# Designing a minibinder for the transposase RayT

The target is the REP element-mobilizing transposase RayT from Hymenobacter.

Target sequence: MHLEPGHCYHIYNRGNNRELIFYSKENYIYFLYKIRKHLLPQMRILAWCLMPNHFHLLVQVREEVTAAKCGSAFRVLLSSYTRAIQKQENRTGSLFQQQTLAKDMRDGTADYSLVCFCYIHQNPVRAQLTATPEKWPWSSYADYLGVRQGTLCDQEMARMLLNLPAEAAELAQLTDDIVPADKIERLL

Starting binder: MDKSTAWLYAAEEELGQLLQAARNNPGSEIQERAKARVREIAKQLDETGFLAMVDLAKEVLEEIAAL

A model of the two together, with the target as the first chain:
């Protein structure tokens, strides 16, 4: 994985053989803490969604960090989480697929970051885990709507970089629109 | 969001903020107050039976103490 300083990326990984990576509420919370501990020194989080067997992040790499530090931060995040799950589930072997995917937002159209932002928050509805995106507790969407006060996302930076609407109702309208399947494939 | 989920989320948020405050103020009363508050949170988590979260709080405490 090679992440350029100042660039925005869609980050994705999943469990091996489509197995769960999150088994309990505590596992989701622990992973959020690991993101805060290991990723925030290297990047801003713009959006996140944790799914039972995979995760999505939209991030901006800080200008002052190196690609080596970013790669190391992801390795430590995933390895430390994996060790906790191995102990909890009394299992061995890797939890995540070998390569974490990183798609540079500059590789697409000018609206790719906004499309990715919406896609990340729509994911639980697309997977039929919830009827509406705000009902999924394990995404950043509730924080952007103001119904939760989480601090993991740099919301001010996200609003500026993505030209997000100021009003929550307009943001909800954008999120309710379905991203076409072909755009989803290009994001991964 | 049910009450247990909301409480767990709030605990992670506070632990994260305490870690950040200590990192920004090493060798200070802020660092010492952060350690004390993390111990208090760990006790509350233990009383609720969220054992993985007790381990999380211990990890946070060790990180703050090492600053």
């Amino acid at each position: 994985m090679h992440l350029e300083p100042g660039h925005c990326y869609h980050i994705y990984n999943r469990g091996n053989n489509r197995e769960l990576i999150f088994y309990s509420k505590e596992n989701y919370i622990y992973f959020l803490y690991k993101i805060r501990k290991h990723l925030l020194p290297q990047m801003r989080i713009l959006a996140w969604c944790l799914m039972p067997n995979h995760f999505h992040l939209l991030v901006q790499v800080r200008e002052e960090v190196t690609a080596a530090k970013c790669g190391s931060a992801f390795r430590v995040l995933l390895s430390s989480y994996t060790r906790a799950i191995q102990k909890q589930e009394n299992r061995t072997g890797s939890l995540f697929q070998q390569q974490t995917l990183a798609k540079d937002m500059r590789d697409g159209t000018a609206d790719y970051s906004l499309v990715c932002f919406c896609y990340i928050h729509q994911n639980p509805v697309r997977a039929q885990l919830t009827a509406t995106p705000e009902k999924w507790p394990w995404s950043s969407y509730a924080d952007y709507l103001g119904v939760r006060q989480g601090t993991l996302c740099d919301q001010e930076m996200a609003r500026m970089l993505l030209n997000l609407p100021a009003e929550a109702a307009e943001l909800a309208q954008l999120t309710d629109d379905i991203v076409p399947a072909d755009k989803i494939e290009r994001l991964l | 969001m049910d009450k247990s989920t909301a409480w767990l989320y709030a605990a992670e948020e506070e632990l994260g903020q305490l870690l950040q405050a200590a990192r920004n103020n090493p060798g200070s009363e802020i660092q010492e107050r952060a350690k004390a508050r993390v111990r208090e949170i760990a006790k509350q988590l233990d009383e609720t039976g969220f054992l993985a979260m007790v381990d999380l709080a211990k990890e946070v405490l060790e990180e703050i103490a090492a600053l």

All structures and outcomes here are computed predictions, not laboratory measurements.

## Helix 3 and the flanking lysines

In the starting binder, Gly16 grazes the target's Arg36, and Met53 rests against target Glu26 and Ile29. Binder Glu59 hydrogen-bonds to target Tyr30 and forms salt bridges with Lys34 and Lys37. Do G16E, M53N and E59D reduce affinity?

Result: Yes, predicted affinity falls sharply, and no reliable pose emerges. Losing methionine's nonpolar packing may contribute, but the changes cannot be separated.

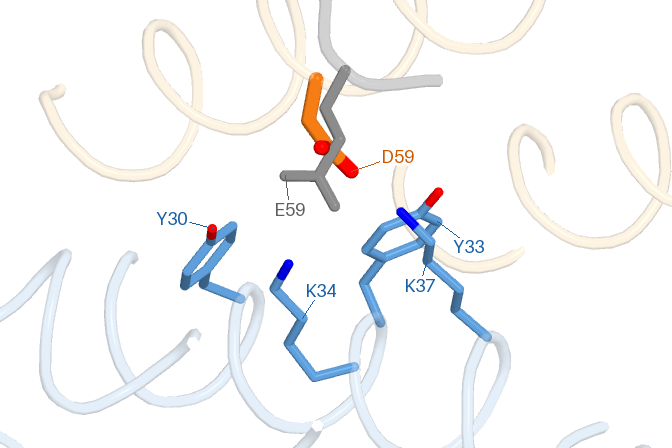
E59D overlaid on the earlier pose, with the old side chain gray, the new one orange, and target Tyr30, Tyr33, Lys34 and Lys37 blue. In every panel, a dashed line is a polar contact in that particular model; only those that persist from model to model count as bonds in the text.

Binder Asp2 pairs with target Lys25, Gln17 brushes target Thr151, and Glu59 bridges target Lys34 and Lys37. Would a mutant with D2W, Q17T and E59I lose grip?

Result: Yes, its modelled grip loosens greatly, leaving its placement uncertain. Removing acidic partners for the target's lysines is a plausible cause.

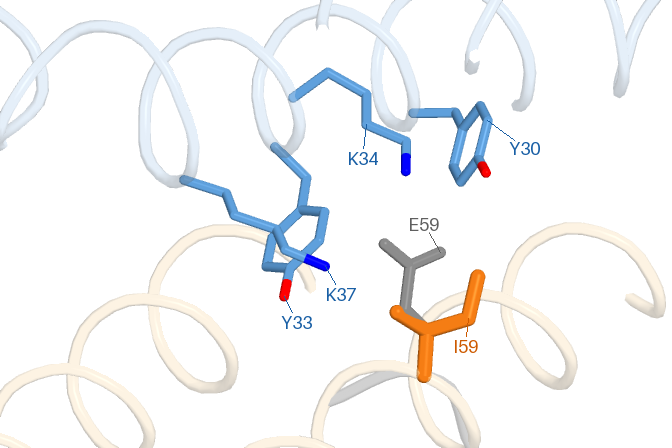
E59I overlaid on the earlier pose beside target Tyr30, Tyr33, Lys34 and Lys37.

Met53, on binder helix 3, lies against target Glu26 and Ile29. Does M53K improve binding?

Result: No, predicted binding is far worse. Lys53 finds no lasting contact, the binder shifts, and its Ala52 leaves target Glu26. Despite that nearby acid, the site seems to need nonpolar packing more than a positive charge.

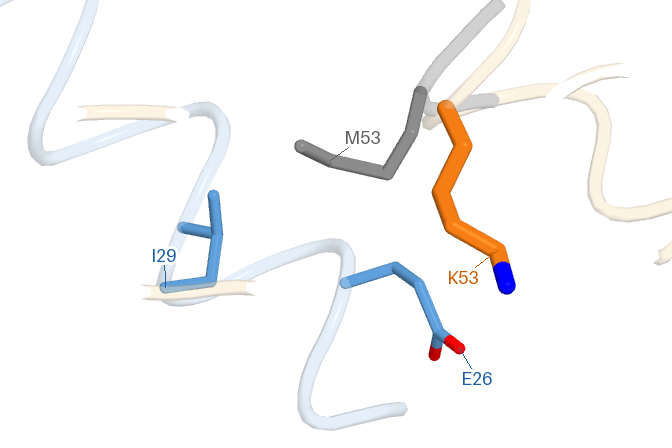
M53K beside target Glu26 and Ile29.

## Helix 1 and the target's loops

Glu13, on binder helix 1, forms a salt bridge with target Arg36, touches Gly150 and hydrogen-bonds to Thr151's side chain and backbone. Would E13L make a stronger or weaker candidate?

Result: Weaker, by prediction. Leu13 only leans on target Thr151, and binder Tyr9 trades its hydrogen bond to target Asp143 for contacts with Pro137 and Trp138. The likely cost is that leucine cannot replace glutamate's polar bonds.

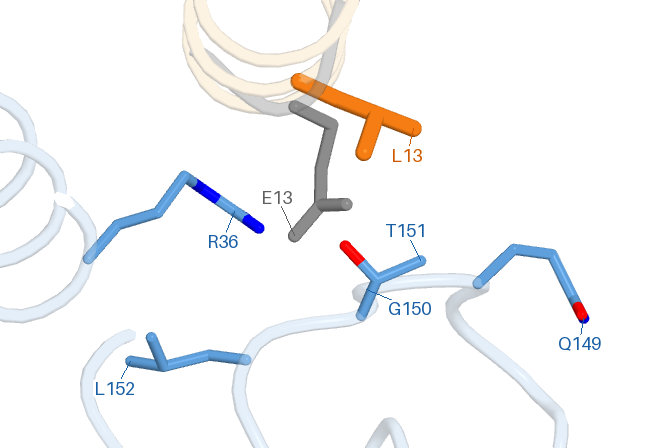
E13L with target Arg36, Gly150 and Thr151.

Binder Tyr9 nestles among target Ile29, Leu32, Trp48 and Arg148, hydrogen-bonding to Asp143 and Arg148. Does Y9F reduce affinity?

Result: No, it raises predicted affinity, and this mutant becomes the working design. Phe9 gives up the hydrogen bonds but keeps the packing and adds target Pro137 and Trp138. The ring appears to matter more than the hydroxyl in this largely nonpolar pocket.

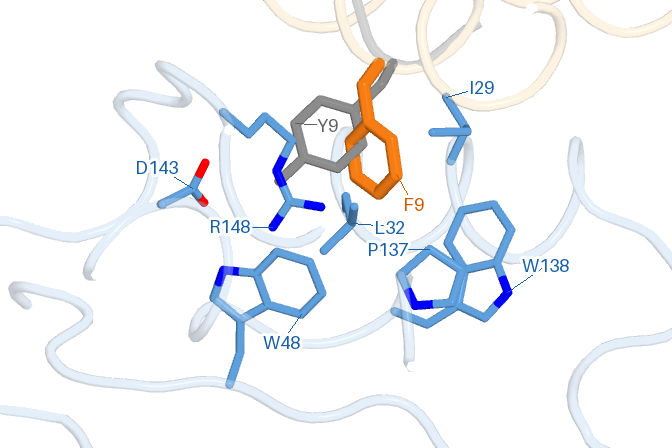
Y9F among target Ile29, Leu32, Trp48, Pro137, Trp138, Asp143 and Arg148.

Binder Glu13 pairs with target Arg36, Arg23 bonds to the backbone of target Lys37, and Glu59 bridges target Lys34 and Lys37. If E13Q, R23Q and E59I were made, would the binder lose grip?

Result: Yes, its grip is expected to loosen greatly. Gln13 bonds to the backbone of target Gly150 and Thr151, Gln23 has no stable partner, and Ile59 only skims target Tyr30. The missing salt bridges probably matter.

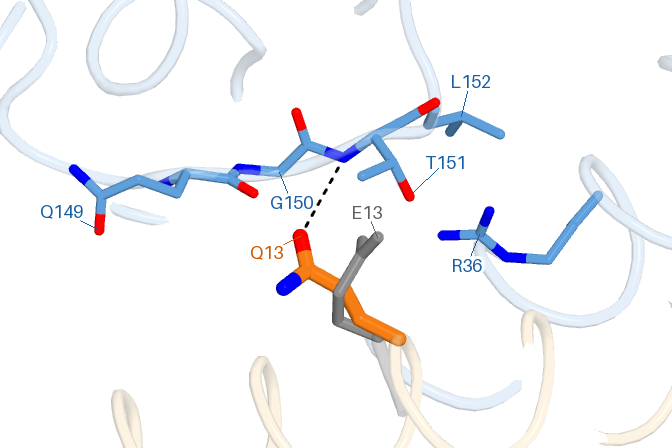
E13Q with target Arg36, Gly150 and Thr151.

Binder Phe9 fills the pocket by target Trp48, while Met53 covers target Ile29 and Glu59 meets the target's lysines. Do F9N, M53Y and E59D improve binding?

Result: No, computed binding is far worse, with no dependable pose. A small polar asparagine likely suits the pocket poorly, though the other changes may share the blame.

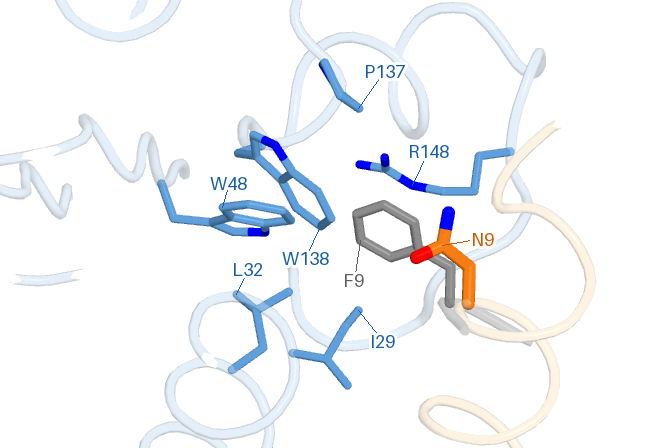
F9N overlaid on the earlier pose among target Ile29, Leu32, Trp48 and Trp138.

Gln17, on binder helix 1, has only glancing contact with target Thr151. Would Q17L make a stronger or weaker candidate?

Result: Neither; predicted binding is about the same, and the change is not kept. Leu17 is just as peripheral, which may explain the tolerance. Binder Gln20 gains a hydrogen bond to target Arg36 without evident benefit.

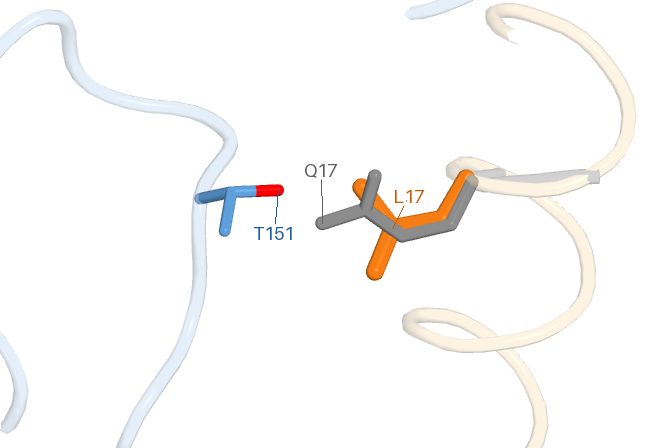
Q17L beside target Thr151.

Binder Asp2 forms a salt bridge with target Lys25, and Gly16 lies just within reach of target Arg36. Do D2Q and G16K reduce affinity?

Result: Yes, predicted affinity drops steeply, and the binder cannot be placed reliably. Removing an acid near one positive residue and adding a lysine near another could both be unfavorable.

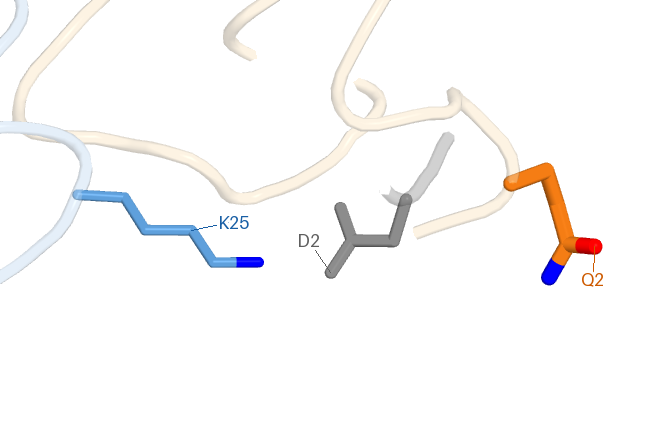
D2Q overlaid on the earlier pose beside target Lys25.

## The target helix from Glu26 to Lys37

Binder Gly16 scarcely meets target Arg36, while Leu56 sits against target Tyr30 and Tyr33. Would a mutant with G16E and L56M lose grip?

Result: No, its modelled grip tightens, and both changes enter the working design. Glu16 rests against target Arg36 without a salt bridge, and Met56 keeps the tyrosine contacts. Binder Glu59 gains a hydrogen bond to target Tyr33, although binder Glu63 loses target Lys37. Flexible methionine may fit the rings better, but either change could be responsible.

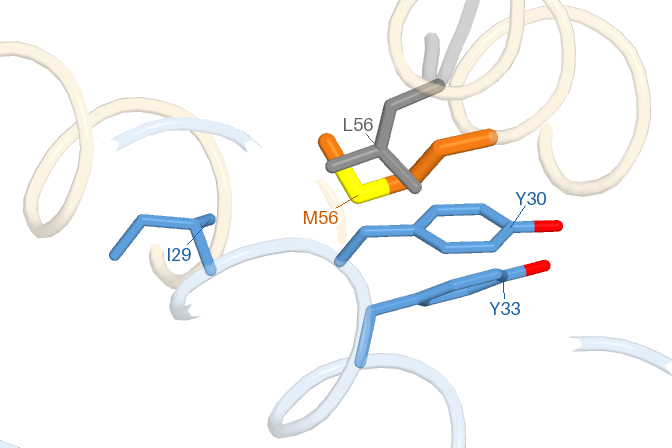
L56M with target Ile29, Tyr30 and Tyr33.

Binder Phe9 occupies the pocket, and Phe50, in the loop before helix 3, touches target Glu26, Asn27 and Gln88. Do F9M and F50D improve binding?

Result: No, predicted binding is much worse, and no trustworthy pose remains. The pocket may miss its ring, and Asp50 may repel target Glu26.

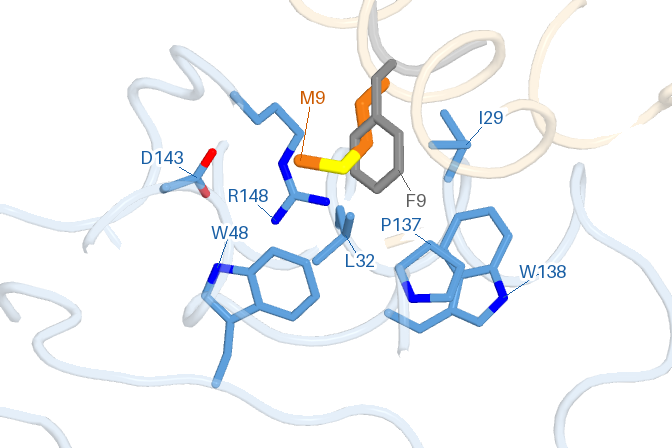
F9M overlaid on the earlier pose among target Ile29, Leu32, Trp48 and Trp138.

Binder Glu59 now hydrogen-bonds to target Tyr33 and bridges Lys34 and Lys37. Would E59D alone make a stronger or weaker candidate?

Result: Neither; the two seem equivalent in prediction, and Glu59 stays. The shorter Asp59 loses target Lys34 but keeps its bonds to Tyr33 and Lys37, which apparently suffice. This suggests that the earlier mutants containing E59D suffer mainly from their other changes.

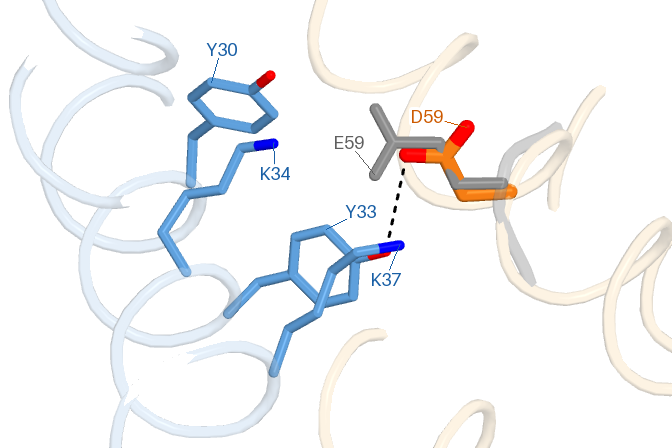
E59D with target Tyr30, Tyr33, Lys34 and Lys37.

## The Trp48 pocket and the neighboring helix face

Binder Phe9 contacts target Ile29, Leu32, Trp48, Pro137, Trp138 and Arg148, while Met56 lies on target Tyr30 and Tyr33. Do F9L and M56L reduce affinity?

Result: Yes, they lower predicted affinity. Leu9 reaches only target Ile29 and Trp138, suggesting an underfilled pocket. Leu56 adds target Ile29, but binder Glu59 loses target Tyr33, so both changes may contribute.

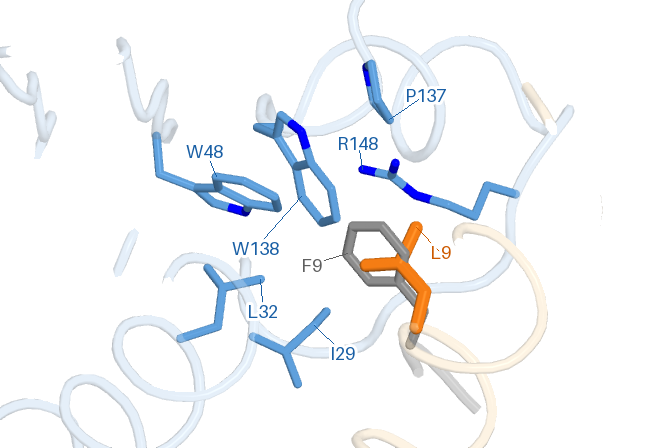
F9L among target Ile29, Leu32, Trp48, Pro137, Trp138 and Arg148.

Binder Phe50 and Met53 both touch target Glu26, with Met53 also covering target Ile29. Would a mutant with F50Y and M53K lose grip?

Result: Yes, its computed grip is far looser, with no clear bound arrangement. M53K is damaging alone and probably is here too; the effect of F50Y remains unknown.

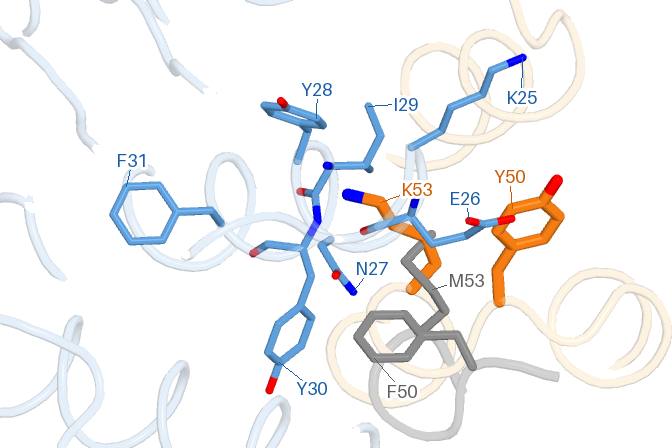
M53K and F50Y overlaid on the earlier pose near target Glu26, Asn27, Ile29 and Tyr30.

Binder Leu8 lies against target Lys25, Glu26 and Ile29. Binder Glu16 rests on target Arg36, and Glu63 just brushes target Lys37. Do L8M, E16G and E63R improve binding?

Result: No, they make predicted binding worse. Met8 keeps the same partners, Gly16 nearly loses target Arg36, and binder Ser4 no longer bonds to target Lys25. Arg63 brings positive charge close to target Lys37, so repulsion may be part of the cost.

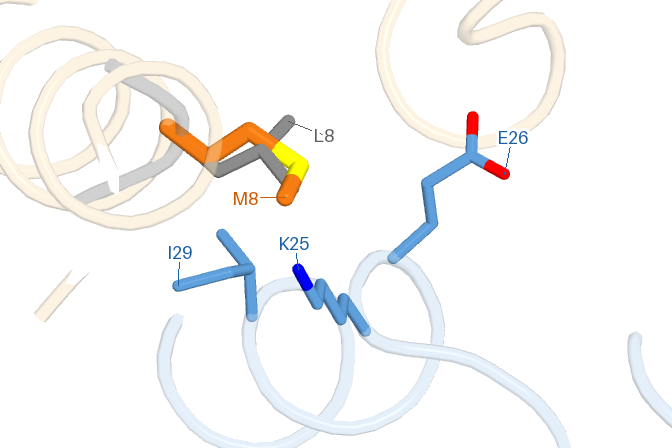
L8M beside target Lys25, Glu26 and Ile29.

Binder Phe9 sits in the pocket, Glu16 touches target Arg36, and Phe50 meets target Glu26, Asn27 and Gln88. Would F9Y, E16G and F50K make a stronger or weaker candidate?

Result: Stronger, by prediction, and this becomes the working design. Tyr9 again bonds to target Asp143 and Arg148, Gly16 grazes target Arg36, and Lys50 lies against target Glu26. Binder Leu51, Ala52 and Asp55 gain contacts with target Gln88, Glu26 and Tyr30, respectively, while binder Asp2 and Thr5 release target Lys25. Lysine may suit its acidic neighbor and help helix 3 settle, but its contribution is not isolated.

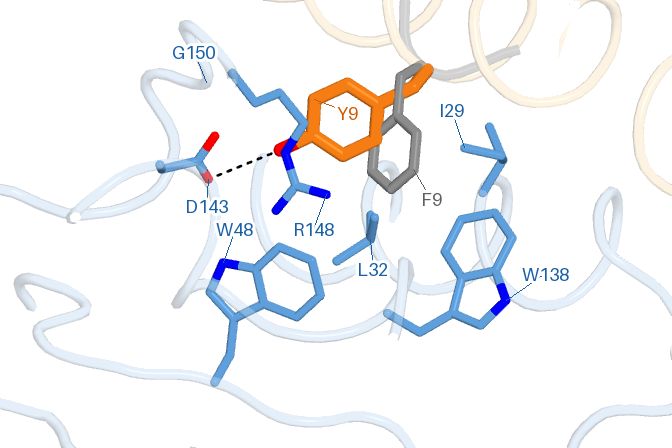
F9Y among target Ile29, Leu32, Trp48, Asp143 and Arg148.

Binder Tyr9 fills the pocket, while Glu59 engages target Tyr30, Tyr33, Lys34 and Lys37. Do Y9L and E59F reduce affinity?

Result: Yes, predicted affinity falls a long way. Leu9 touches only target Ile29 and Trp138, and Phe59 leans on target Tyr33 and Lys37 without salt bridges. Poorer pocket filling and lost charge pairing probably combine.

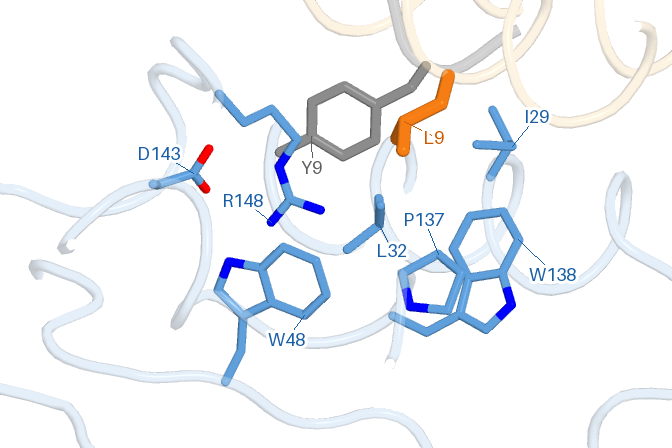
Y9L among target Ile29, Leu32, Trp48, Trp138, Asp143 and Arg148.

Binder Met56 now rests against target Ile29, Tyr30 and Tyr33. If M56L alone were made, would the binder lose grip?

Result: Yes, its modelled grip loosens, so Met56 stays. Leu56 has the same partners, so these alone do not explain the result. Binder Lys50, Leu51 and Ala52 each lose contact with part of the target, while Asp2 and Thr5 regain target Lys25. Methionine may therefore seat the beginning of helix 3 better.

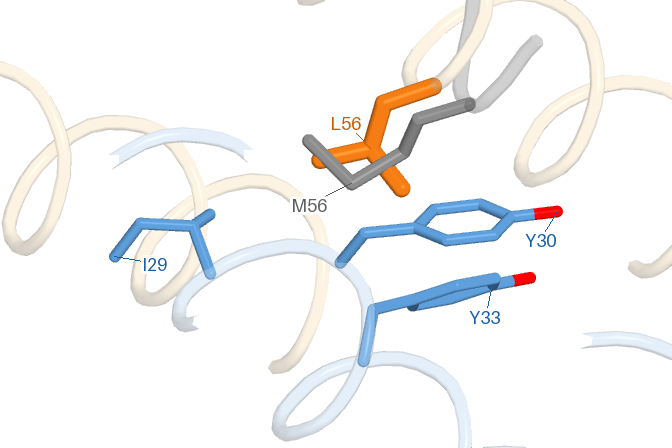
M56L with target Ile29, Tyr30 and Tyr33.

## The whole interface

The best design overall is the working design produced by F9Y, E16G and F50K. It differs from the start only by F50K and L56M, yet is predicted to bind far better, with a confidently modelled interface.

Final binder: MDKSTAWLYAAEEELGQLLQAARNNPGSEIQERAKARVREIAKQLDETGKLAMVDMAKEVLEEIAAL

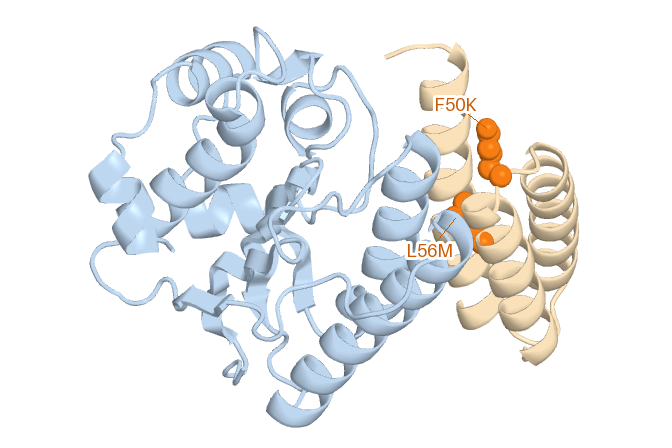
The final complex, with the target pale blue, the binder pale orange, and the side chains from F50K and L56M as orange spheres.

What does RayT want from a binder? On helix 1, the predictions favor an aromatic ring at position 9 for the pocket around target Trp48. Phenylalanine does better in the direct comparison, although the best design carries tyrosine. They also favor Glu13, which bonds to target Thr151 and joins binder Glu12 in pairing with target Arg36.

On helix 3, they favor methionines at 53 and 56 against the patch formed by target Ile29, Tyr30 and Tyr33, and either acid at 59, facing target Lys37. Lys50 in the binder's preceding loop belongs to the best combination, though it is never tested as a single change.

The predictions argue against lysine at binder position 53 and leucine at 13. With less certainty, because these changes come in groups, they also discourage nonaromatic residues at 9, hydrophobic residues at 59, and like charges facing the target: an acid at 50, or a base at 16 or 63.